# Reading a nanobody interface on a plant ACT domain

The target is the ACT domain-containing protein ACR from flowering plants (Mesangiospermae), possibly just one domain of it.

Target sequence: MFHFSLLVVESADRPGLLVDLVKIIADINITVQSGEFDTEGLLAKAKFHVSYRGKPLIKALQQVLANSLRYFLRRPTTEDASF

The site combines strand residues (Ser5 to Ala12, Leu43, Lys45 and Lys47) with a helical face running from Lys59 to Arg74. The binder is a 126-residue nanobody, numbered sequentially rather than by an antibody scheme.

Starting design: EVQLVESGGGLVQAGDSLRLSCTASGRTSRTYIIAWFRQAPGKEREFVSVINWSGDITDYADSVRGRFSISADSAKNTVYLQMNSLKPEDTAVYYCAVDPRVILIGLYYEEDFDHWGQGTQVTVSS

Backbone model:
Amino acid sequence: MFHFSLLVVESADRPGLLVDLVKIIADINITVQSGEFDTEGLLAKAKFHVSYRGKPLIKALQQVLANSLRYFLRRPTTEDASF
Amino acid sequence: EVQLVESGGGLVQAGDSLRLSCTASGRTSRTYIIAWFRQAPGKEREFVSVINWSGDITDYADSVRGRFSISADSAKNTVYLQMNSLKPEDTAVYYCAVDPRVILIGLYYEEDFDHWGQGTQVTVSS
Repeated sequence: MFHFSLLVVESADRPGLLVDLVKIIADINITVQSGEFDTEGLLAKAKFHVSYRGKPLIKALQQVLANSLRYFLRRPTTEDASF
Repeated sequence: EVQLVESGGGLVQAGDSLRLSCTASGRTSRTYIIAWFRQAPGKEREFVSVINWSGDITDYADSVRGRFSISADSAKNTVYLQMNSLKPEDTAVYYCAVDPRVILIGLYYEEDFDHWGQGTQVTVSS
């Protein structure tokens, strides 16, 4: 019996990415059991073992998590300020 | 936009091998995961296999595990699906698909991939 789901995220690296990913996961009450976060050049690779109430994620929750992460990763940087 | 072109399909006999290719073009500099799905007549598309471009993350549907092997050649922007020990049940249109900001979680659903190729037919006769 599996006790967790494997979440893999590959994205362009940026400051605070790891913290933001963990916050998104926690905000929907998903537990990070363990994780790895590696950077290579401009790429970040995150691998998290996640669970909800001690069990792997059901499809509906997987979709909520995936959509939340996709939305976050699509957000523009602060282009309106043109830093 | 990314464009995906599948190739390598055909008619083979049970027990034969076949190698499919999926070549990506256009906006290929983005990070993404590439998957194969297949659709048999009268059935829903089903997951077959998935890979990232570095090749260190792969997965397979249980029905093909041990018979199919996925690989990537990032220099050619091409992903390969080696299909060994083919069975009539493997008959389907095979599609490759990508998700440019890929979230890979346990189970793989077609709605999680936002860009698809046109498909290549694989027919396995007994």

All structures and binding outcomes here are computed, not measured. Each mutant is built on the current lead and compared with it, and replacements always refer to the binder.

## 1. I103P

Ile103 in CDR3 rests against the target's Val9, Ala66, Leu69 and Arg70. What does proline do here?

Prediction: The modelled interaction gets weaker, and the starting design remains the lead. No reliable pose emerges. Proline probably fills this largely nonpolar patch poorly and constrains the loop.

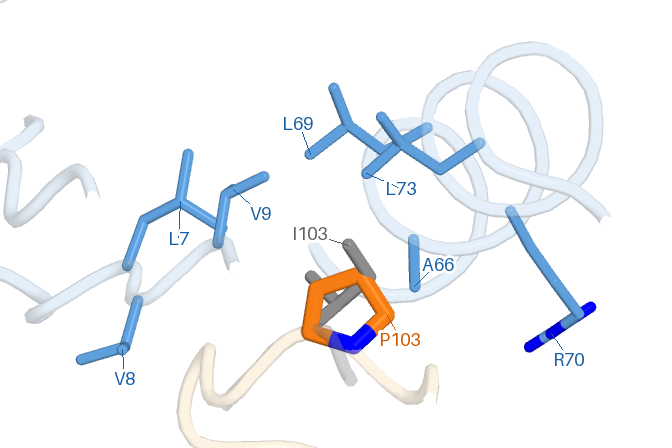
I103P near target Val9, Ala66, Leu69 and Arg70, with the old side chain gray, the new one orange and target residues blue. Here and below, any dashes link polar atoms that lie close in one sampled model; the text counts only contacts that most of the models share.

## 2. V102T and Y109F

In CDR3, Val102 only grazes target residues Val8 to Glu10, and Tyr109 has no lasting contact. Does adding one hydroxyl and removing another matter?

Prediction: The pair is predicted to impair binding and is dropped. The model cannot place the mutant confidently, and the sparse original contacts do not explain why.

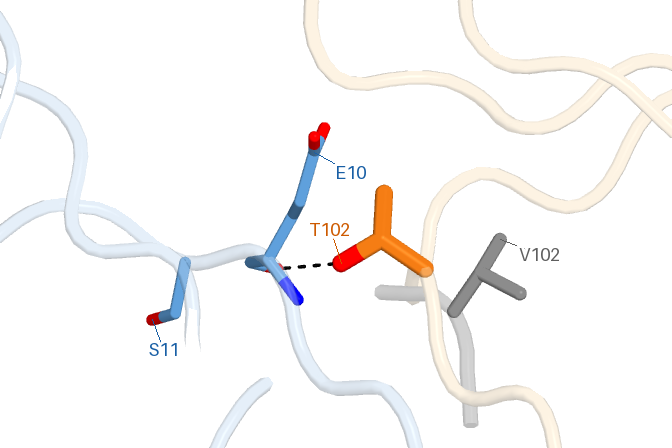
V102T beside target Glu10 and Ser11.

## 3. I33F and R101Y

Ile33 in CDR1 makes no consistent contact. Arg101 in CDR3 lies against the target's Leu73 and the like-charged Arg74. How do two aromatic rings fare?

Prediction: This mutant comes out far ahead and becomes the lead. The pose shifts, with Phe33 meeting the target's Val8 and Glu10. Tyr101 touches Ser11, Leu73 and Arg74 and forms a backbone hydrogen bond with Glu10, while binder Val102 settles against target Val9 and Ala66. Added packing and reduced repulsion may both contribute.

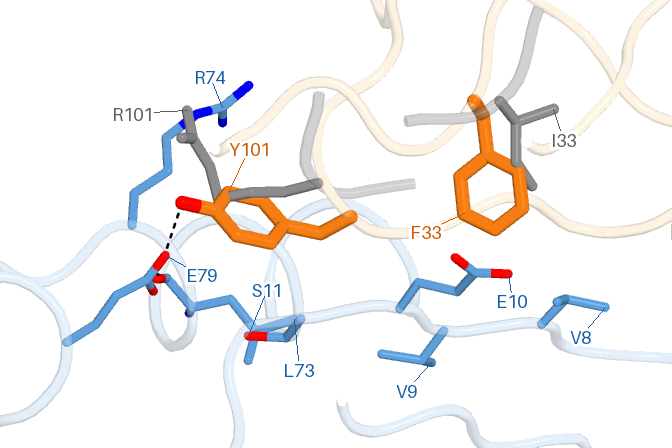
R101Y and I33F with target Val8, Glu10, Ser11, Leu73 and Arg74.

## 4. N52I, S54P, I105N and D112N

In CDR2, Asn52 and Ser54 hydrogen-bond to the target's Glu10 and Lys45, respectively. In CDR3, Ile105 pairs with the backbone of target Leu6 and touches Leu6 and Val8, while Asp112 forms a salt bridge with Arg70. What follows when all four change?

Prediction: The modelled interaction gets much weaker, so the lead stands. With no trustworthy pose, lost polar bonds and lost nonpolar packing are both plausible causes.

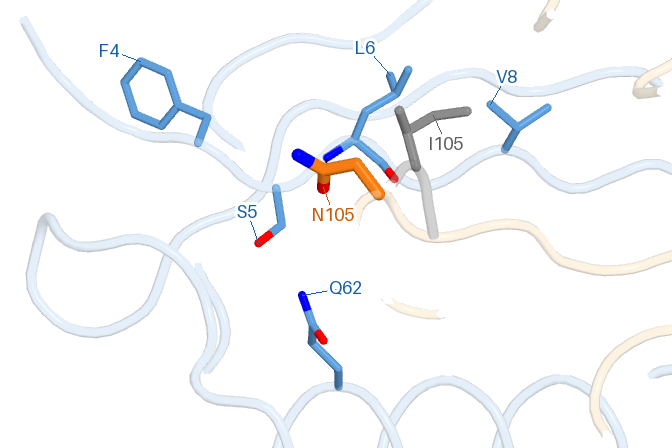
I105N near target Leu6, Val8 and Gln62.

## 5. R30A, D99L, I103P and L107A

Arg30 (CDR1) and Asp99 (CDR3) form salt bridges with the target's Asp80 and Arg70, respectively. Ile103 now bonds to the backbone of target Val8, and Leu107 touches Gln62. How does an all-nonpolar set of replacements perform?

Prediction: It falls far behind, has no dependable pose and is discarded. Proline lacks a backbone NH for strand pairing, making it a suspect, though the other replacements could share the blame.

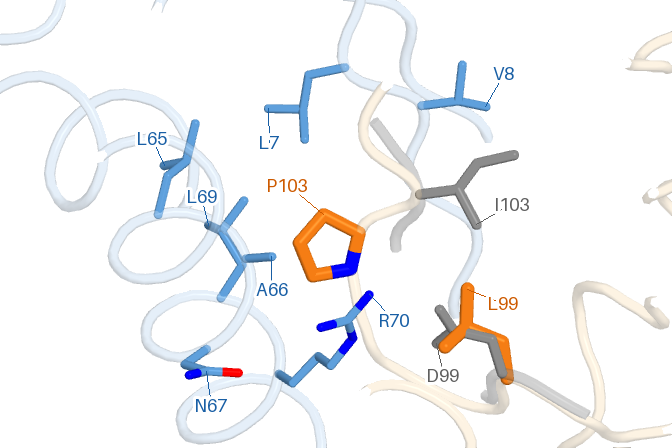
I103P and D99L, laid onto the earlier design's pose, near target Val8 and Arg70.

## 6. V102Q

Val102 now nestles among the target's Val9, Ala66, Leu69 and Arg70, with its backbone bonded to Arg70. What happens with glutamine?

Prediction: Binding is predicted to weaken sharply, and Val102 stays. The pose shifts: Gln102 lies against target Glu10 and bonds to its backbone, while binder Ile103 moves onto the helix. The patch that held valine seems unsuited to a longer, polar side chain.

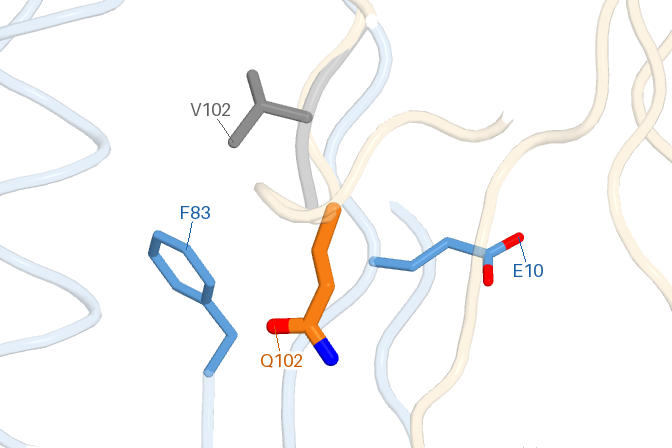
V102Q near target Glu10 and Phe83, with the old binder laid onto the new pose.

## 7. Y101R

Tyr101 touches the target's Ser11, Leu73 and Arg74 and bonds to the Glu10 backbone. What if arginine returns while Phe33 remains?

Prediction: The reversal comes out behind, so tyrosine is kept. Arg101 retains the Glu10 bond and the Leu73 contact, adding a hydrogen bond to the Leu73 backbone, but no longer rests on Ser11 or Arg74. A neutral residue probably suits the positive Arg74 better.

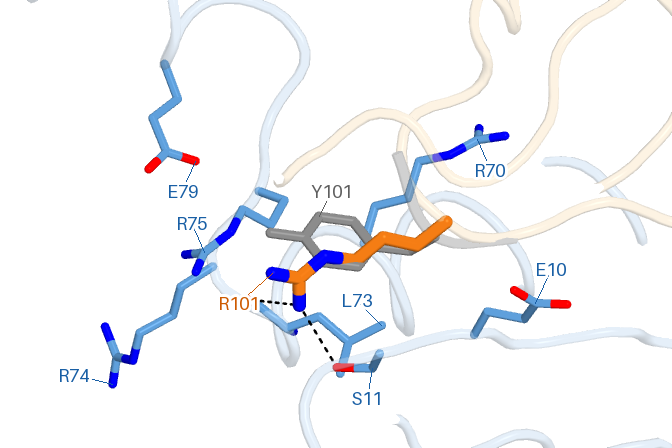
Y101R with target Glu10, Ser11, Leu73 and Arg74.

## 8. V102E

Val102 sits beside the target's positive Arg70 as well as Val9, Ala66 and Leu69. How does a negative charge fare?

Prediction: The modelled interaction gets far weaker, leaving the lead unchanged. No convincing pose appears. Burying a carboxylate among nonpolar residues likely costs more than Arg70 could repay.

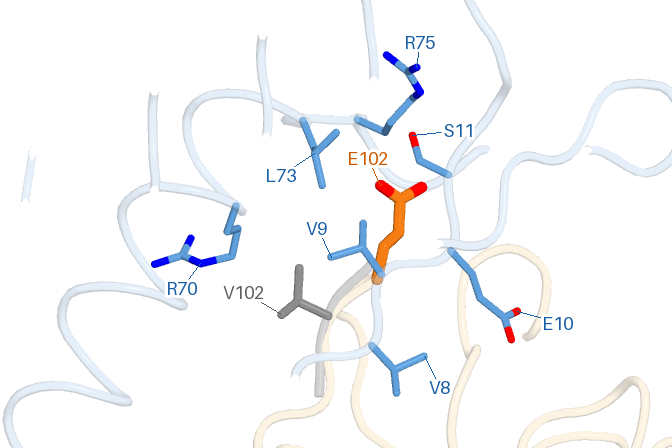
V102E near target Val9, Glu10 and Arg70.

## 9. D112G

Asp112 leans on the target's Arg70 and forms a salt bridge with it. What does removing the side chain do?

Prediction: Glycine is predicted to weaken binding and is not adopted. It scarcely reaches Arg70, so the lost charge pairing is a likely cause, perhaps along with extra loop flexibility.

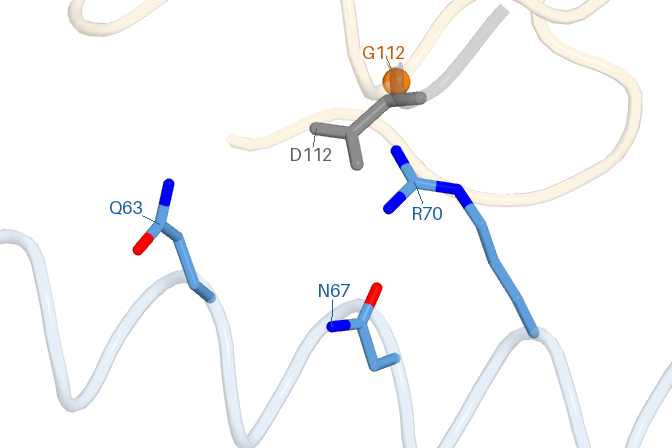
D112G near target Gln63, Asn67 and Arg70.

## 10. D99M

Asp99 also forms a salt bridge with the target's Arg70. What does a long, uncharged side chain do in its place?

Prediction: Methionine is predicted to improve binding, giving a new lead. It lies along Arg70, which now also hydrogen-bonds to the backbone of binder Pro100. Binder Ile103 gains contact with target Val8, although Tyr32 loses its bond to target Ala12. Packing against arginine's long side chain apparently outweighs this salt bridge.

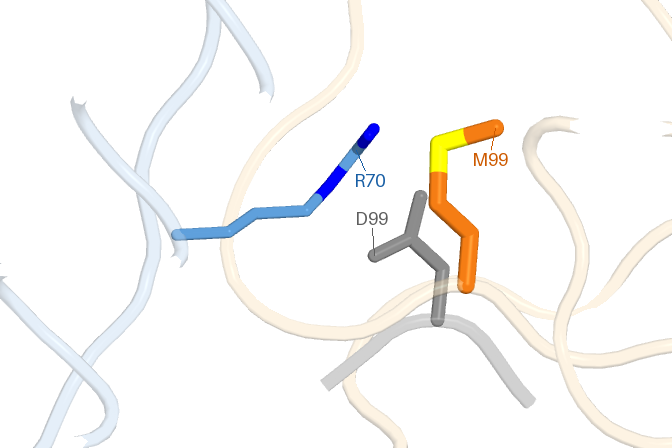
D99M beside target Arg70.

## 11. S29I and R30S

In CDR1, Ser29 has no regular partner, and Arg30 now sits near the target's like-charged Arg74. What comes of changing both?

Prediction: The modelled interaction gets stronger, and both replacements are carried forward. Ile29 makes no lasting contact, and Ser30 brushes target Glu10 and Leu43. Binder Thr31 gains target Ser11 as Tyr32 loses packing. Relief of repulsion is plausible, but neither replacement is tested alone.

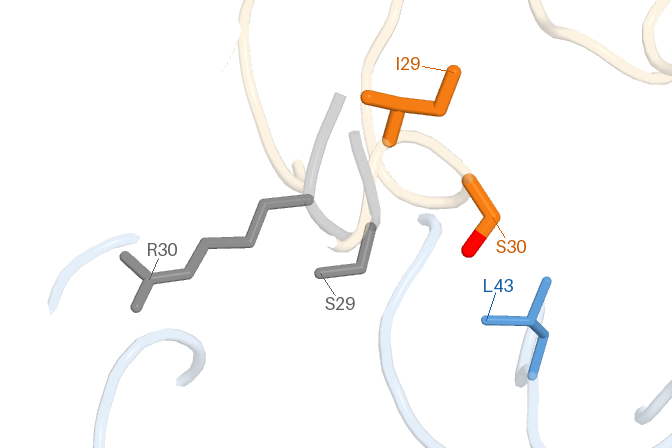
R30S and S29I near target Leu43, with the old binder laid onto the new pose.

## 12. L107H and Y109L

Leu107 touches the target's Gln62, and Tyr109 now rests on Lys59. How does this end of CDR3 respond to histidine and leucine?

Prediction: The mutant comes out far behind and is set aside. In a shifted pose, His107 makes hydrogen bonds involving backbone with target Gln63 and Arg70, while Leu109 loses contact. Binder Phe33 leaves target Val8, and Ser54 loses its bond to Lys45. The new bonds apparently cannot offset this wider disruption.

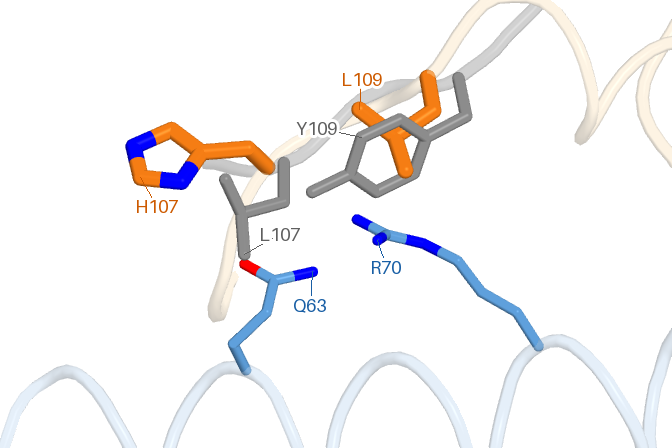
L107H and Y109L near target Gln63 and Arg70, with the old binder laid onto the new pose.

## 13. F33L and L107N

Phe33 covers the target's Val8 and Glu10, while Leu107 meets Gln62. What is the effect of a smaller residue at 33 and a polar one at 107?

Prediction: Together they are predicted to impair binding severely, and the lead holds. Leu33 makes no consistent contact, Asn107 only skims Gln62, and the pose shifts, pulling binder Ile57 off target Val8. Lost packing at either position could be responsible.

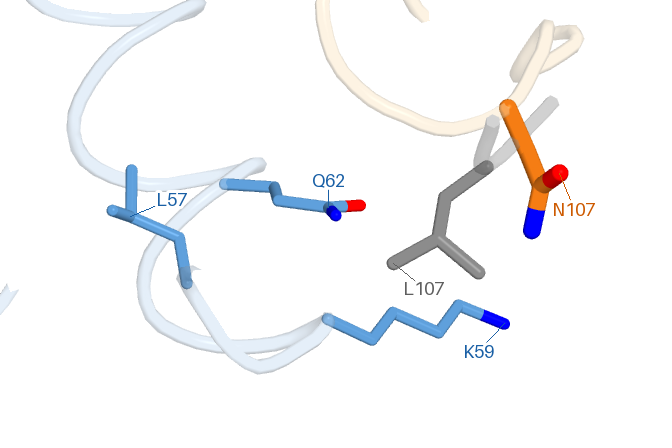
L107N near target Lys59 and Gln62.

## 14. I29M, Y101M, L104I and Y109D

Ile29 has no steady partner. Tyr101 contacts the target's Glu10, Ser11, Leu73 and Arg74, Leu104 touches Leu7 and Gln62, and Tyr109 lies on Lys59. How does this combination compare?

Prediction: It is predicted to strengthen binding and takes the lead. Met29 stays clear of the target, and Met101 keeps tyrosine's contacts except Ser11. Ile104 additionally reaches target Leu65, and Asp109 forms a salt bridge with Lys59, which Leu107 now touches too. The added packing and charge pairing may help, but their effects cannot be separated.

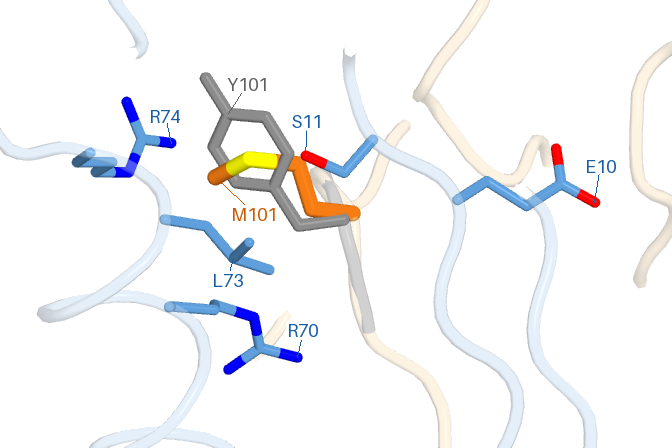
Y101M with target Glu10, Ser11, Leu73 and Arg74.

## 15. P100L and I104V

The Pro100 backbone bonds to the target's Arg70, and Ile104 touches Leu7, Gln62 and Leu65. What do these nonpolar swaps change?

Prediction: The mutant comes out about level, so the lead is retained. Leu100 preserves the backbone bond, Val104 keeps only Gln62, and the Asp109 salt bridge disappears. Binder Val102 gains target Val9, perhaps compensating.

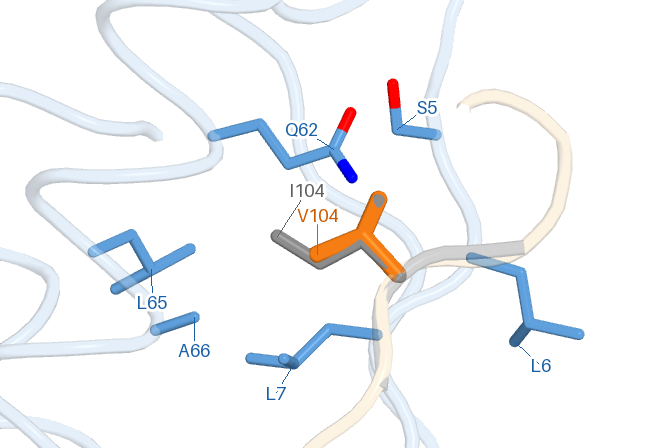
I104V near target Leu7, Gln62 and Leu65.

## 16. N52H

Asn52 lies against the target's Glu10 and hydrogen-bonds to it. What does histidine's ring do here?

Prediction: The modelled interaction gets much weaker, and Asn52 stays. His52 bonds to both target Glu10 and Lys45, but binder Ser30 loses Leu43 and Thr31 loses Glu10 and Ser11. The bulkier ring may push CDR1 away.

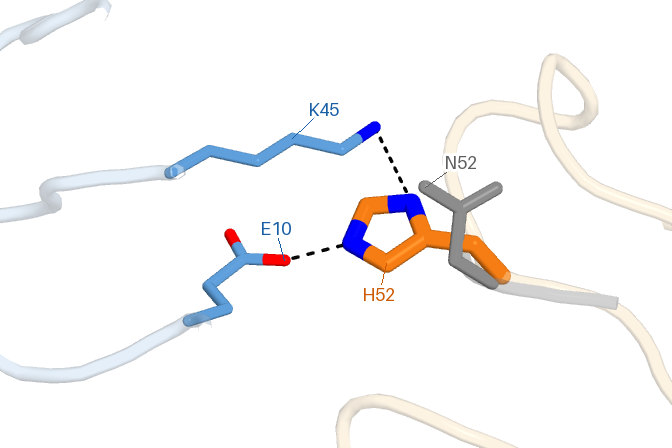
N52H with target Glu10 and Lys45.

## What this target wants

Mutant 14 is the best design overall, far ahead of the start in the prediction and with a confidently modelled interface. It carries S29M, R30S, I33F, D99M, R101M, L104I and Y109D.

Final design: EVQLVESGGGLVQAGDSLRLSCTASGRTMSTYFIAWFRQAPGKEREFVSVINWSGDITDYADSVRGRFSISADSAKNTVYLQMNSLKPEDTAVYYCAVMPMVIIIGLYDEEDFDHWGQGTQVTVSS

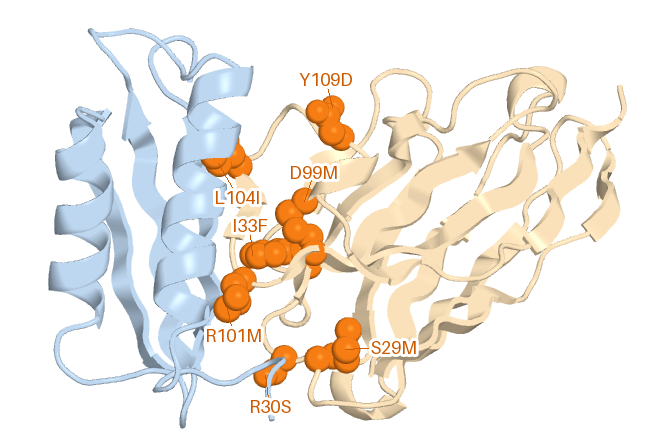
The final complex, with the target pale blue, the binder pale orange and side chains that differ from the start as orange spheres.

The predictions favor a largely nonpolar CDR3 whose backbone, at positions 101, 103 and 105, pairs with the target's Glu10, Val8 and Leu6. Its side chains cover the helix: compact Val102 against Ala66 and Leu69, methionine at 99 along Arg70, neutral tyrosine or methionine at 101 by Leu73 and Arg74, and an aliphatic residue at 104.

Around this core, the favored design places Phe33 over target Val8 and small, polar Asn52 at Glu10. Binder acids meet the positive rim: Asp56 with Lys45 and Lys47, Asp109 with Lys59, and Asp114 with Arg74. Asp112 is also preferred to glycine, though its salt bridge is absent from the final model.

The predictions argue against proline at 103, glutamine or glutamate at 102, histidine at 52 and positive charge near target Arg74. Replacing Phe33 or Leu107 also looks risky, although that evidence comes only from combined replacements.